The target is a GIY-YIG nuclease family protein from Prevotellaceae. Its binding site spans several helices and their neighboring loops, where nonpolar patches lie among many charged side chains.

The target sequence is: MENFKLFDPMTMDSNTLPNVAGNYVFLLRKGNQLPKVDIEPQIPEVTLDGNTYQAIYTGIASESLRQRVYRTHFVGNNASRSTLRKSIGSLFGYDLIPRKEGDLKHKKFKLADEEKLTEWMMSNLLLAFVENADPESMEVKLIAELNPPLNLDKNTNMVNKEFRALLSKLRCRPVI

The starting design, a minibinder of 75 residues, is: NLFAELLSGGTRSLSPEGKRRRFARFLIHLNEEREENGLDDAADDDDDDSDKMSKQQKKNFKETEALEEEFMSAQ

Co-folded model of the target and the binder:
Amino acid sequence: MENFKLFDPMTMDSNTLPNVAGNYVFLLRKGNQLPKVDIEPQIPEVTLDGNTYQAIYTGIASESLRQRVYRTHFVGNNASRSTLRKSIGSLFGYDLIPRKEGDLKHKKFKLADEEKLTEWMMSNLLLAFVENADPESMEVKLIAELNPPLNLDKNTNMVNKEFRALLSKLRCRPVI
Amino acid sequence: NLFAELLSGGTRSLSPEGKRRRFARFLIHLNEEREENGLDDAADDDDDDSDKMSKQQKKNFKETEALEEEFMSAQ
């Protein structure tokens, strides 16, 4: 993670995230933890600028780090566009509802739960990012090397297999 | 109008962190309004983890950038 820069949504403007493609890693702030569930994950650590952080999720922005990280993940209201939001909200036990009436495919949380989720993510998470015009190969490497607990797709690591199975079940609960 | 209400709440007493929190909350409501009005087209993208912006998403992004700049510069 030598070329990664830190973004803190509480102290930095969103334009700190460049409007270009890249890779990112979501980090827990020191002393913070994921919502507690029956199976506790092993969370890998990364070093950025001499500081150690717990890495929970890695992803890519194919067009804009600012749009993907800030507008969609941090301050979105739509878990149907953010696997990260869907996962964290599901760990909180929030109920999935259709994104809109008649939508059988896309699920989100109700507005009040999306508001709580945004407040939690801004207060509890940091982000490491790097500009990269071709981010897919680095994503594969980061998932393989870090095994972040919230990366379900493209992740075959036996560590956290039970946690990922629990999370997958939580995300597939019946719509209420 | 949601943005007019955001500005009318007074911004002079807010720290930079306070402004960011208020704008983030505004964004949640703005995005909800966009969804209710059909301005958040999910039909173009079925993959939550790999994101290419639809035409509507690009338009929304540009509009939101302009609102954020105006709000953060407000006295």

The binder meets the site with its second helix, its third helix and the acidic loop between them. All structures here are computed, and every statement about binding is a prediction drawn from a modeled interface rather than a measurement. Each mutant is made from the best design so far, and the substituted residues are always the binder's.

What happens if we change alanine 42 to valine and phenylalanine 61 to leucine? In the loop, Ala42 rests against target Arg99, while Phe61 in the third helix spreads across target Asn19, Arg66, Gln67 and Arg71. The result is a predicted loss, and the starting design stays. Val42 shifts to target Arg81, and Leu61 keeps only Arg71. Leucine may lack the reach to cover this patch, though the valine could also be responsible.

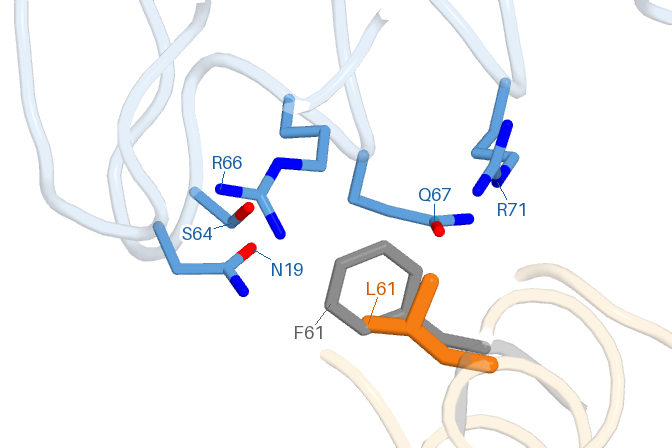
Phenylalanine 61 to leucine, with the old side chain gray, the new one orange, and target residues including Asn19, Arg66, Gln67 and Arg71 blue. The close-ups each come from a single predicted structure, whose polar contacts are dashed; the text counts only contacts that most of the models share.

How does changing threonine 64 to glutamine fare, at a third-helix position that touches target Arg71? Predicted affinity is higher, and the substitution is kept. Gln64 still lies against Arg71, which binder Leu27 now reaches too, although the loop gives up some polar contacts. The longer polar side chain may fit better beside the arginine.

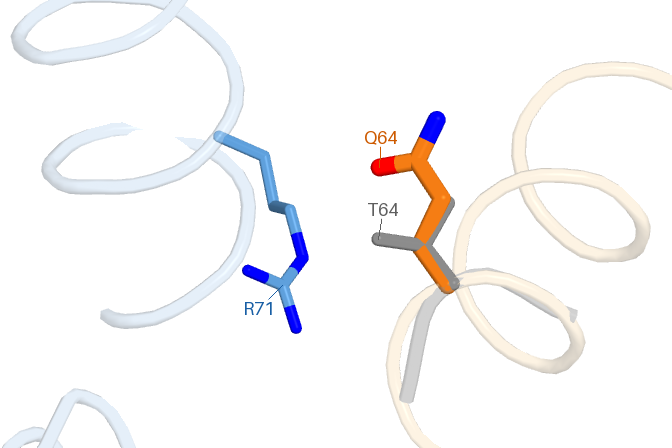
Threonine 64 to glutamine, beside target Arg71.

What about arginine 20 to phenylalanine with glutamate 32 to leucine, both in the second helix? Arg20 hydrogen-bonds to the target backbone at Met10 and Met12 and forms a salt bridge with Asp13. Glu32 pairs with target Lys108, bonds to Asn77 and touches Leu111. This mutant is predicted to destabilize the complex greatly and is dropped. Phe20 lies along target residues 10 to 13 and Leu32 keeps Leu111, but neither side chain can make the polar bonds, which probably explains the loss.

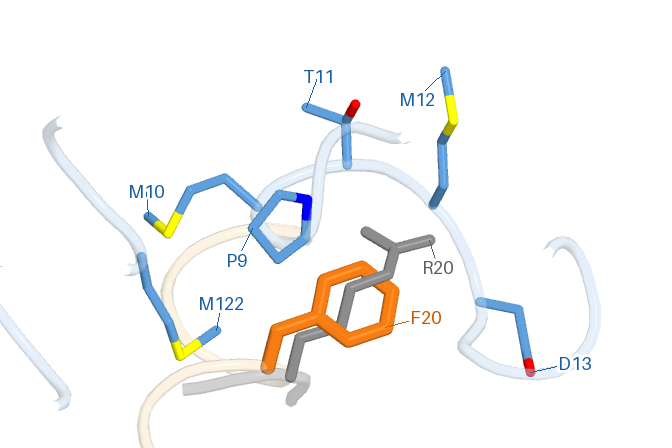
Arginine 20 to phenylalanine, with target Pro9 through Asp13 and Met122.

Does it matter if we change isoleucine 28 to valine and aspartate 48 to glutamate? Ile28, in the second helix, sits against target Asn77, Glu115 and Thr118, and the loop's Asp48 engages target Tyr57 and Arg68. The pair is expected to enhance affinity, and both are carried forward. Val28 settles against target Glu114, Glu115 and Thr118, while Glu48 forms salt bridges with target Lys86 and Arg171. Either the smaller helix residue or the acid's longer reach could be helping.

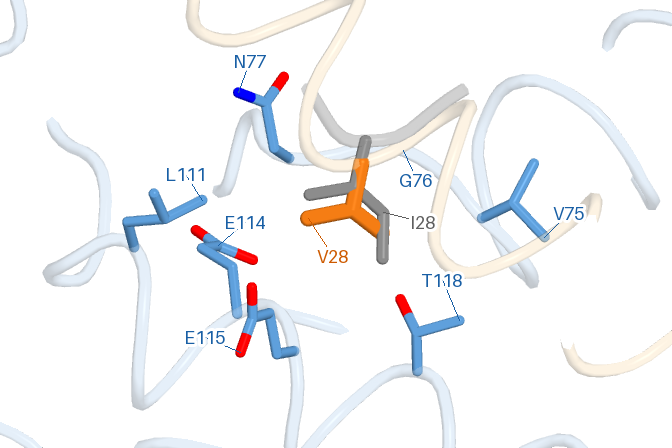
Isoleucine 28 to valine, among target Asn77, Glu114, Glu115 and Thr118.

What follows from arginine 21 to leucine with histidine 29 to arginine? On the second helix, Arg21 touches target Met10 and pairs with Glu119, while His29 touches target Leu111 and hydrogen-bonds to Glu115. Predicted affinity is about the same, so neither is kept. Leu21 contacts target Met10, Glu119 and Met122, and Arg29 forms a salt bridge with Glu115. Binder Arg25 takes over the pairing with Glu119, so gains and losses may cancel.

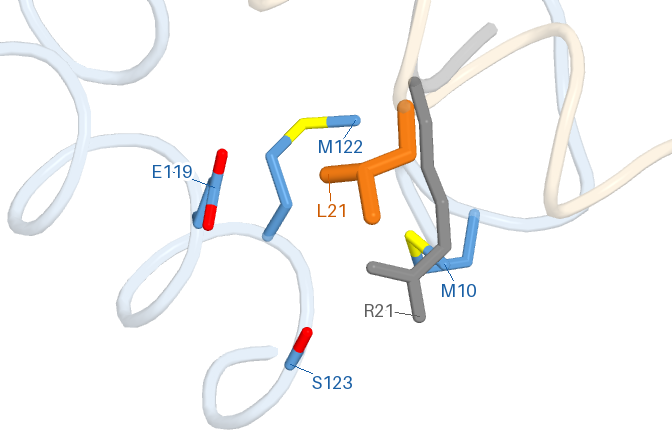
Arginine 21 to leucine, near target Met10, Glu119 and Met122.

How does the loop respond to aspartate 47 to histidine and serine 54 to tryptophan? Asp47 only grazes target Ser80, and Ser54 has no lasting partner. The mutant is expected to reduce affinity and is set aside. His47 finds no steady contact, and Trp54 merely brushes target Arg81. These contacts explain little, although binder Glu65 also loses its salt bridge with target Arg71.

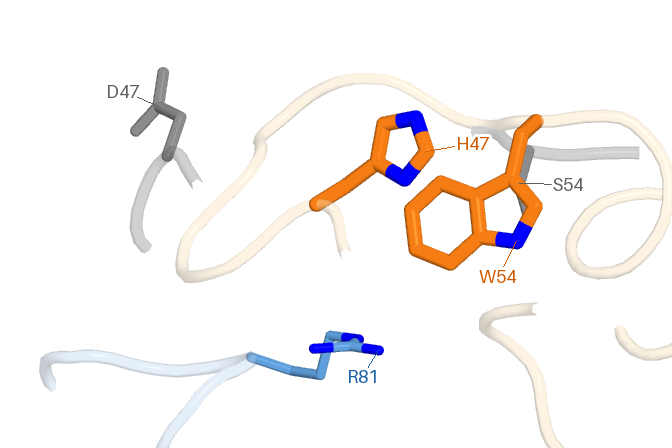
Aspartate 47 to histidine and serine 54 to tryptophan near target Arg81, with the old binder laid onto the new pose.

What does aspartate 49 to leucine do on its own? This loop residue hydrogen-bonds to target Tyr57 and Thr83 and forms a salt bridge with Arg68. The predicted loss is large, and Asp49 stays. The mutant cannot be placed reliably on the target, so its contacts are unknown. Leucine is similar in size to aspartate but nonpolar, suggesting that the charge and hydrogen bonds help anchor the loop.

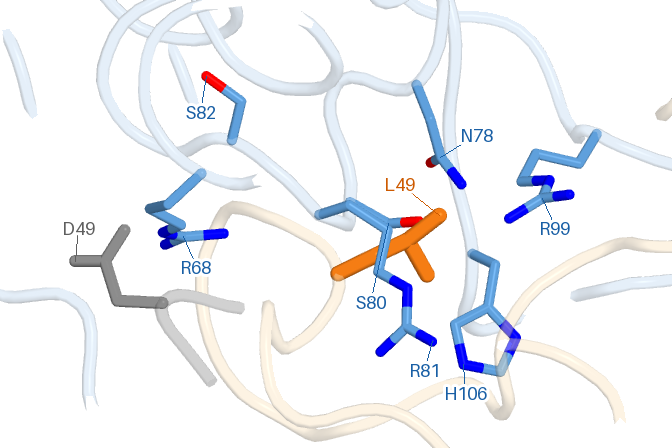
Aspartate 49 to leucine, laid onto the earlier design's pose, near target Arg68, Asn78 and Arg81.

What if we change glutamate 17 to aspartate and glutamine 64 to glutamate? Glu17, in the second helix, touches target Met10, and Gln64 lies against target Arg71. The prediction hardly moves, and the best design so far stands. Asp17 shifts to target Thr11, and Glu64 adds a salt bridge with Arg71. Hydrogen bonds lost by binder Arg20 and Glu32 may offset that new attraction.

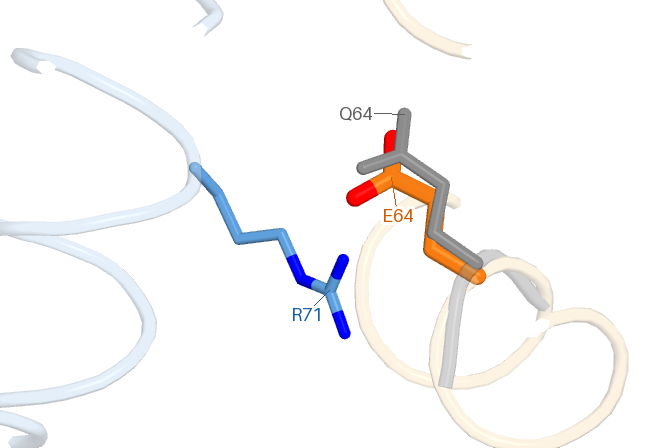
Glutamine 64 to glutamate, beside target Arg71.

How do lysine 52 to tyrosine and serine 54 to isoleucine affect the complex? In the loop, Lys52 skims target Ser62, Glu63 and Arg81, while Ser54 has no regular contact. Predicted affinity is much lower, and both are discarded. Tyr52 holds nothing steadily, Ile54 just reaches Glu63, and binder Glu48 loses its salt bridge with target Arg171. The direct contacts do not explain so large an effect, but bulky hydrophobic residues may alter the loop's shape.

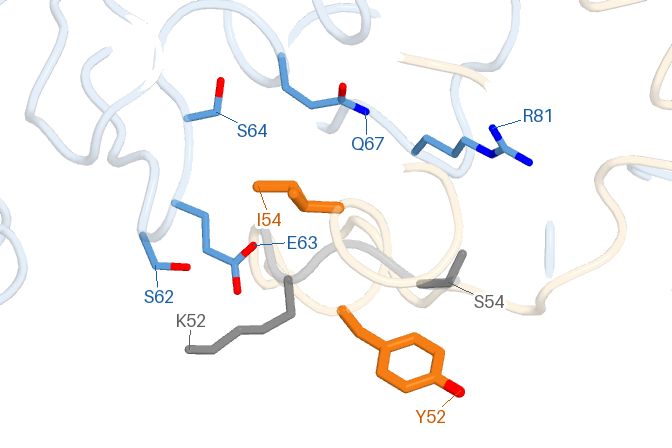
Lysine 52 to tyrosine and serine 54 to isoleucine, near target Ser62, Glu63 and Arg81.

What happens when histidine 29 to arginine is paired with phenylalanine 61 to methionine? His29 contacts target Leu111 and Glu115, and Phe61 covers target Asn19, Arg66, Gln67 and Arg71. Together the substitutions are predicted to stabilize the complex, and both are kept. Arg29 forms a salt bridge with Glu115, while Met61 retains Arg66, Gln67 and Arg71. Flexible methionine may follow these long side chains better than leucine does, but neither substitution is tested alone.

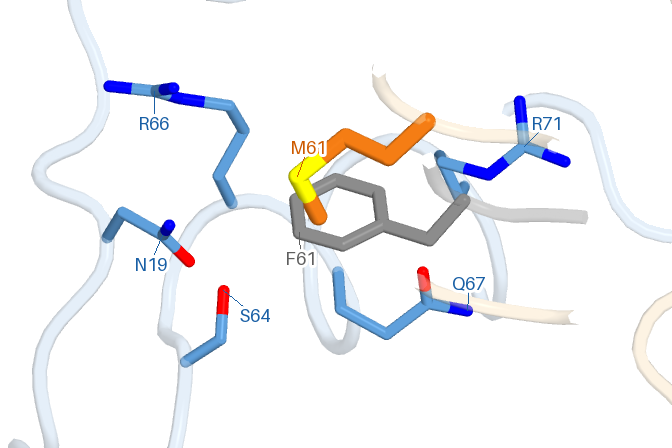
Phenylalanine 61 to methionine, with target Asn19, Arg66, Gln67 and Arg71.

What comes of arginine 25 to lysine and glutamate 65 to aspartate, which preserve both charges? Arg25 leans on target Glu115, and Glu65 lies against target Arg66 in a salt bridge. There is a predicted loss, so the originals remain. Lys25 scarcely reaches Glu115, and Asp65 keeps the salt bridge without the close packing. Length seems to matter as well as charge in at least one position.

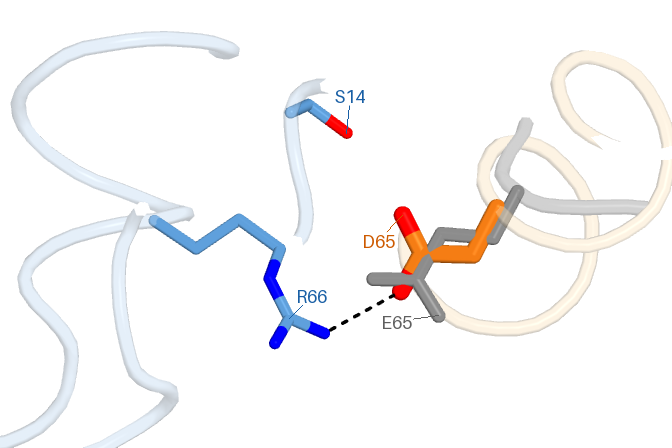
Glutamate 65 to aspartate, with target Ser14 and Arg66.

What about asparagine 31 to serine alone? From the second helix, Asn31 hydrogen-bonds to the backbone of target Val75 and touches Asn77. The substitution is expected to reduce affinity sharply and is not kept. Ser31 still touches Asn77 but bonds to target Arg71 instead. Serine is probably too short to hold the backbone bond, and its new partner does not appear to compensate.

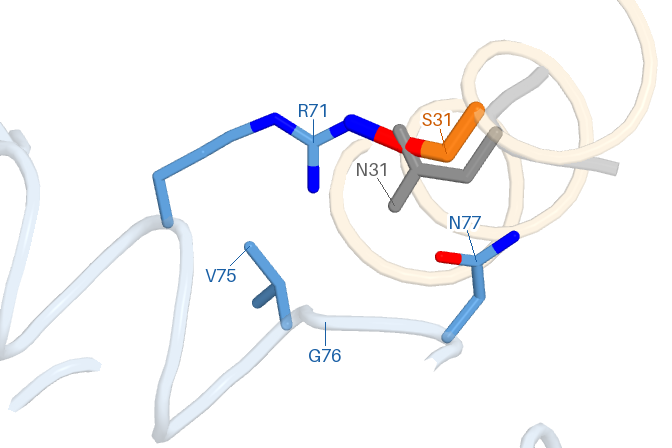
Asparagine 31 to serine, near target Arg71, Val75 and Asn77.

How do threonine 11 to valine and glutamate 17 to alanine fare? Binder Thr11 sits in a loop without a steady partner, while Glu17 touches the target's Met10 and Thr11. Predicted affinity is essentially unchanged, and neither is adopted. Val11 stays unengaged and Ala17 still touches Met10, suggesting that the acid at position 17 contributes little.

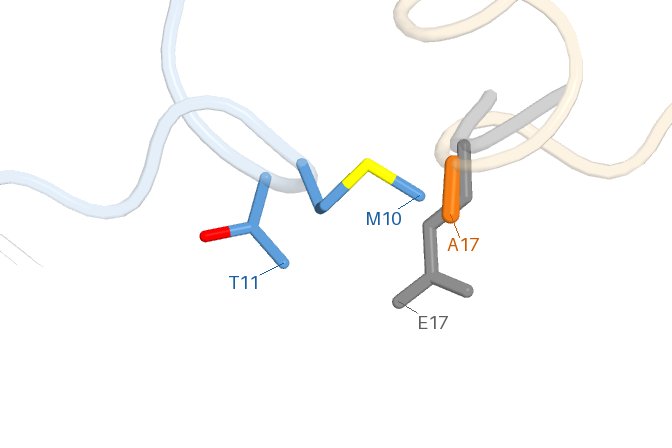
Glutamate 17 to alanine, beside target Met10 and Thr11.

What if the second helix gains bulk, through alanine 24 to methionine and glutamate 32 to tyrosine? Ala24 touches target Met122, and Glu32 pairs with target Lys108 and contacts Leu111. There is no clear predicted gain or loss, so the best design so far stays. Met24 adds target Pro9, Tyr70, Phe74 and Val75, and Tyr32 bonds to the target backbone at Phe109 and Leu111. The wider contact may only repay the salt bridges lost at binder positions 32 and 40.

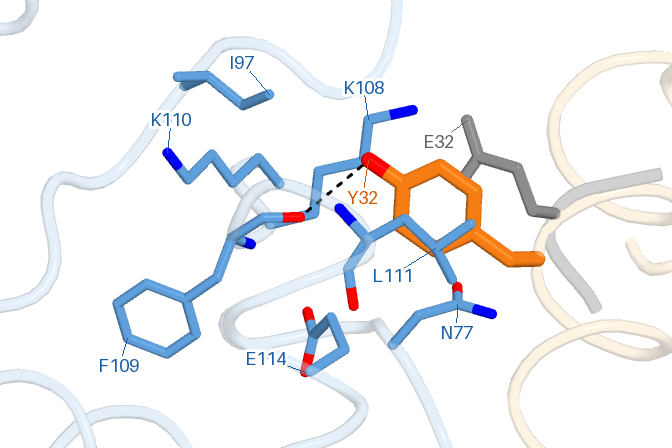
Glutamate 32 to tyrosine, among target Asn77, Lys108, Phe109 and Leu111.

Where do glutamate 17 to leucine and aspartate 47 to histidine lead? Glu17 rests on target Met10 and Thr11, and Asp47 now lightly brushes target Arg81 and His106. They bring a large predicted loss and are dropped. Leu17 keeps Met10 and His47 bonds to target Asp153, but binder Arg21, Arg29 and Met53 lose some packing. His47 also appears in an earlier losing mutant, which makes it a suspect without isolating it.

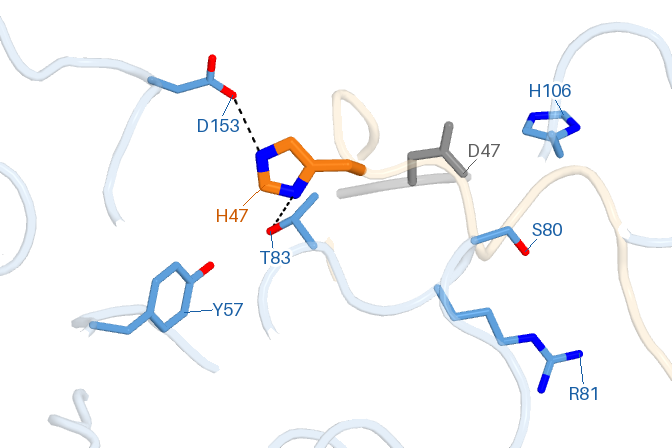
Aspartate 47 to histidine, with target Arg81, His106 and Asp153.

What is the effect of alanine 24 to tyrosine with methionine 53 to lysine? Ala24 contacts target Met122, while the loop's Met53 lies across target Glu63, Ser64 and Gln67. The pair is predicted to destabilize the complex severely, and neither is kept. No trustworthy bound arrangement emerges. A rigid ring may not fit where methionine does at position 24, or lysine may disrupt the packing at 53.

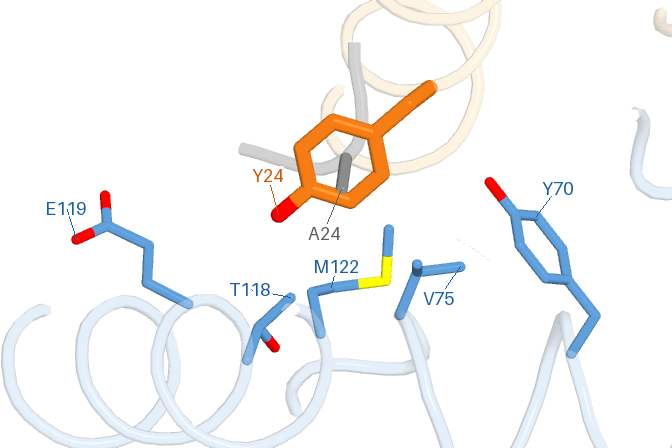
Alanine 24 to tyrosine, near target Tyr70, Val75 and Met122.

How does the third helix take lysine 58 to glutamate and glutamate 68 to isoleucine? Lys58 grazes target Glu63, and Glu68 hydrogen-bonds to target Ser14 while sitting near the similarly charged Asp13. Predicted affinity is far lower, and the mutant is rejected. Its placement is too uncertain to read contacts from. Isoleucine's side chain cannot bond to Ser14, and Glu58 may repel Glu63, so either could contribute.

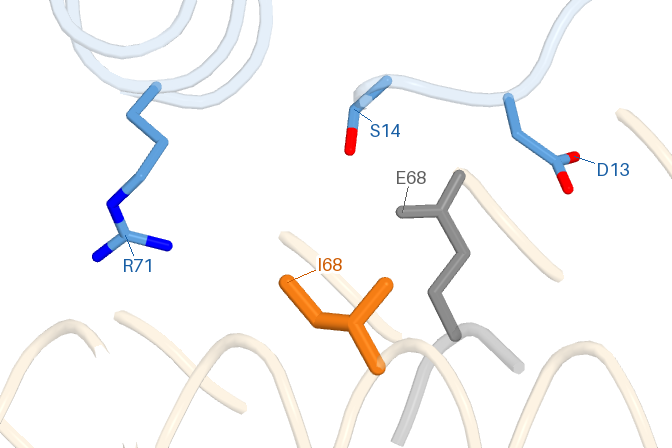
Glutamate 68 to isoleucine, laid onto the earlier design's pose, with target Asp13, Ser14 and Arg71.

The best design overall carries Val28, Arg29, Glu48, Met61 and Gln64. Its interface is modeled with confidence, and its predicted affinity is much higher than that of the starting design.

Its sequence is: NLFAELLSGGTRSLSPEGKRRRFARFLVRLNEEREENGLDDAADDDDEDSDKMSKQQKKNMKEQEALEEEFMSAQ

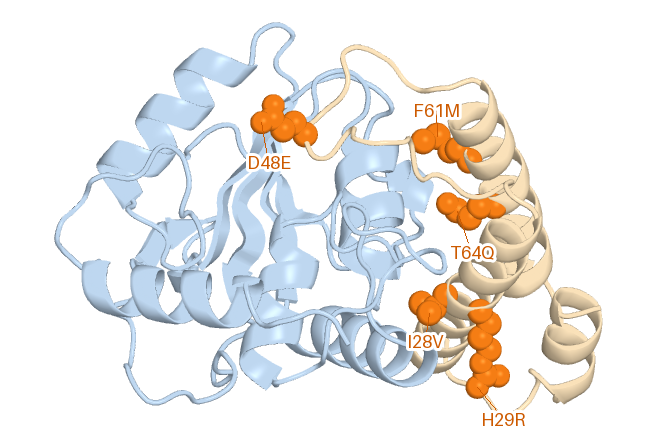
The whole final complex, with the target pale blue, the binder pale orange and the side chains that differ from the start as orange spheres.

Against this target, the predictions favor a second helix that combines modest nonpolar residues with well-placed polar ones. Binder Leu27 and Val28 cover target Val75 and its surroundings. Around them, binder Arg20, Arg21 and Arg29 pair with target Asp13, Glu119 and Glu115, binder Glu32 and Glu35 meet target Lys108, and binder Asn31 reaches the target backbone. Positions 17, 21, 24 and 32 each accept some alternatives in paired substitutions, without a predicted gain.

In the loop, the predictions favor acids facing the target's basic residues, above all Asp49 near target Arg68, along with Met53 for packing. Glu48 arrives in an improved mutant but has no steady contact in the final model. In the third helix they favor long side chains, with binder Met61, Gln64 and Glu65 around target Arg66 and Arg71, and binder Glu68 bonding to target Ser14.

The predictions disfavor shortening Asn31 or making Asp49 nonpolar, the clearest warnings because each change is tested alone. Paired substitutions also suggest avoiding hydrophobic replacements for Arg20 and Glu68, histidine at 47, and bulky hydrophobic residues at 52 and 54. Even loop positions that hardly touch the target can matter to predicted affinity.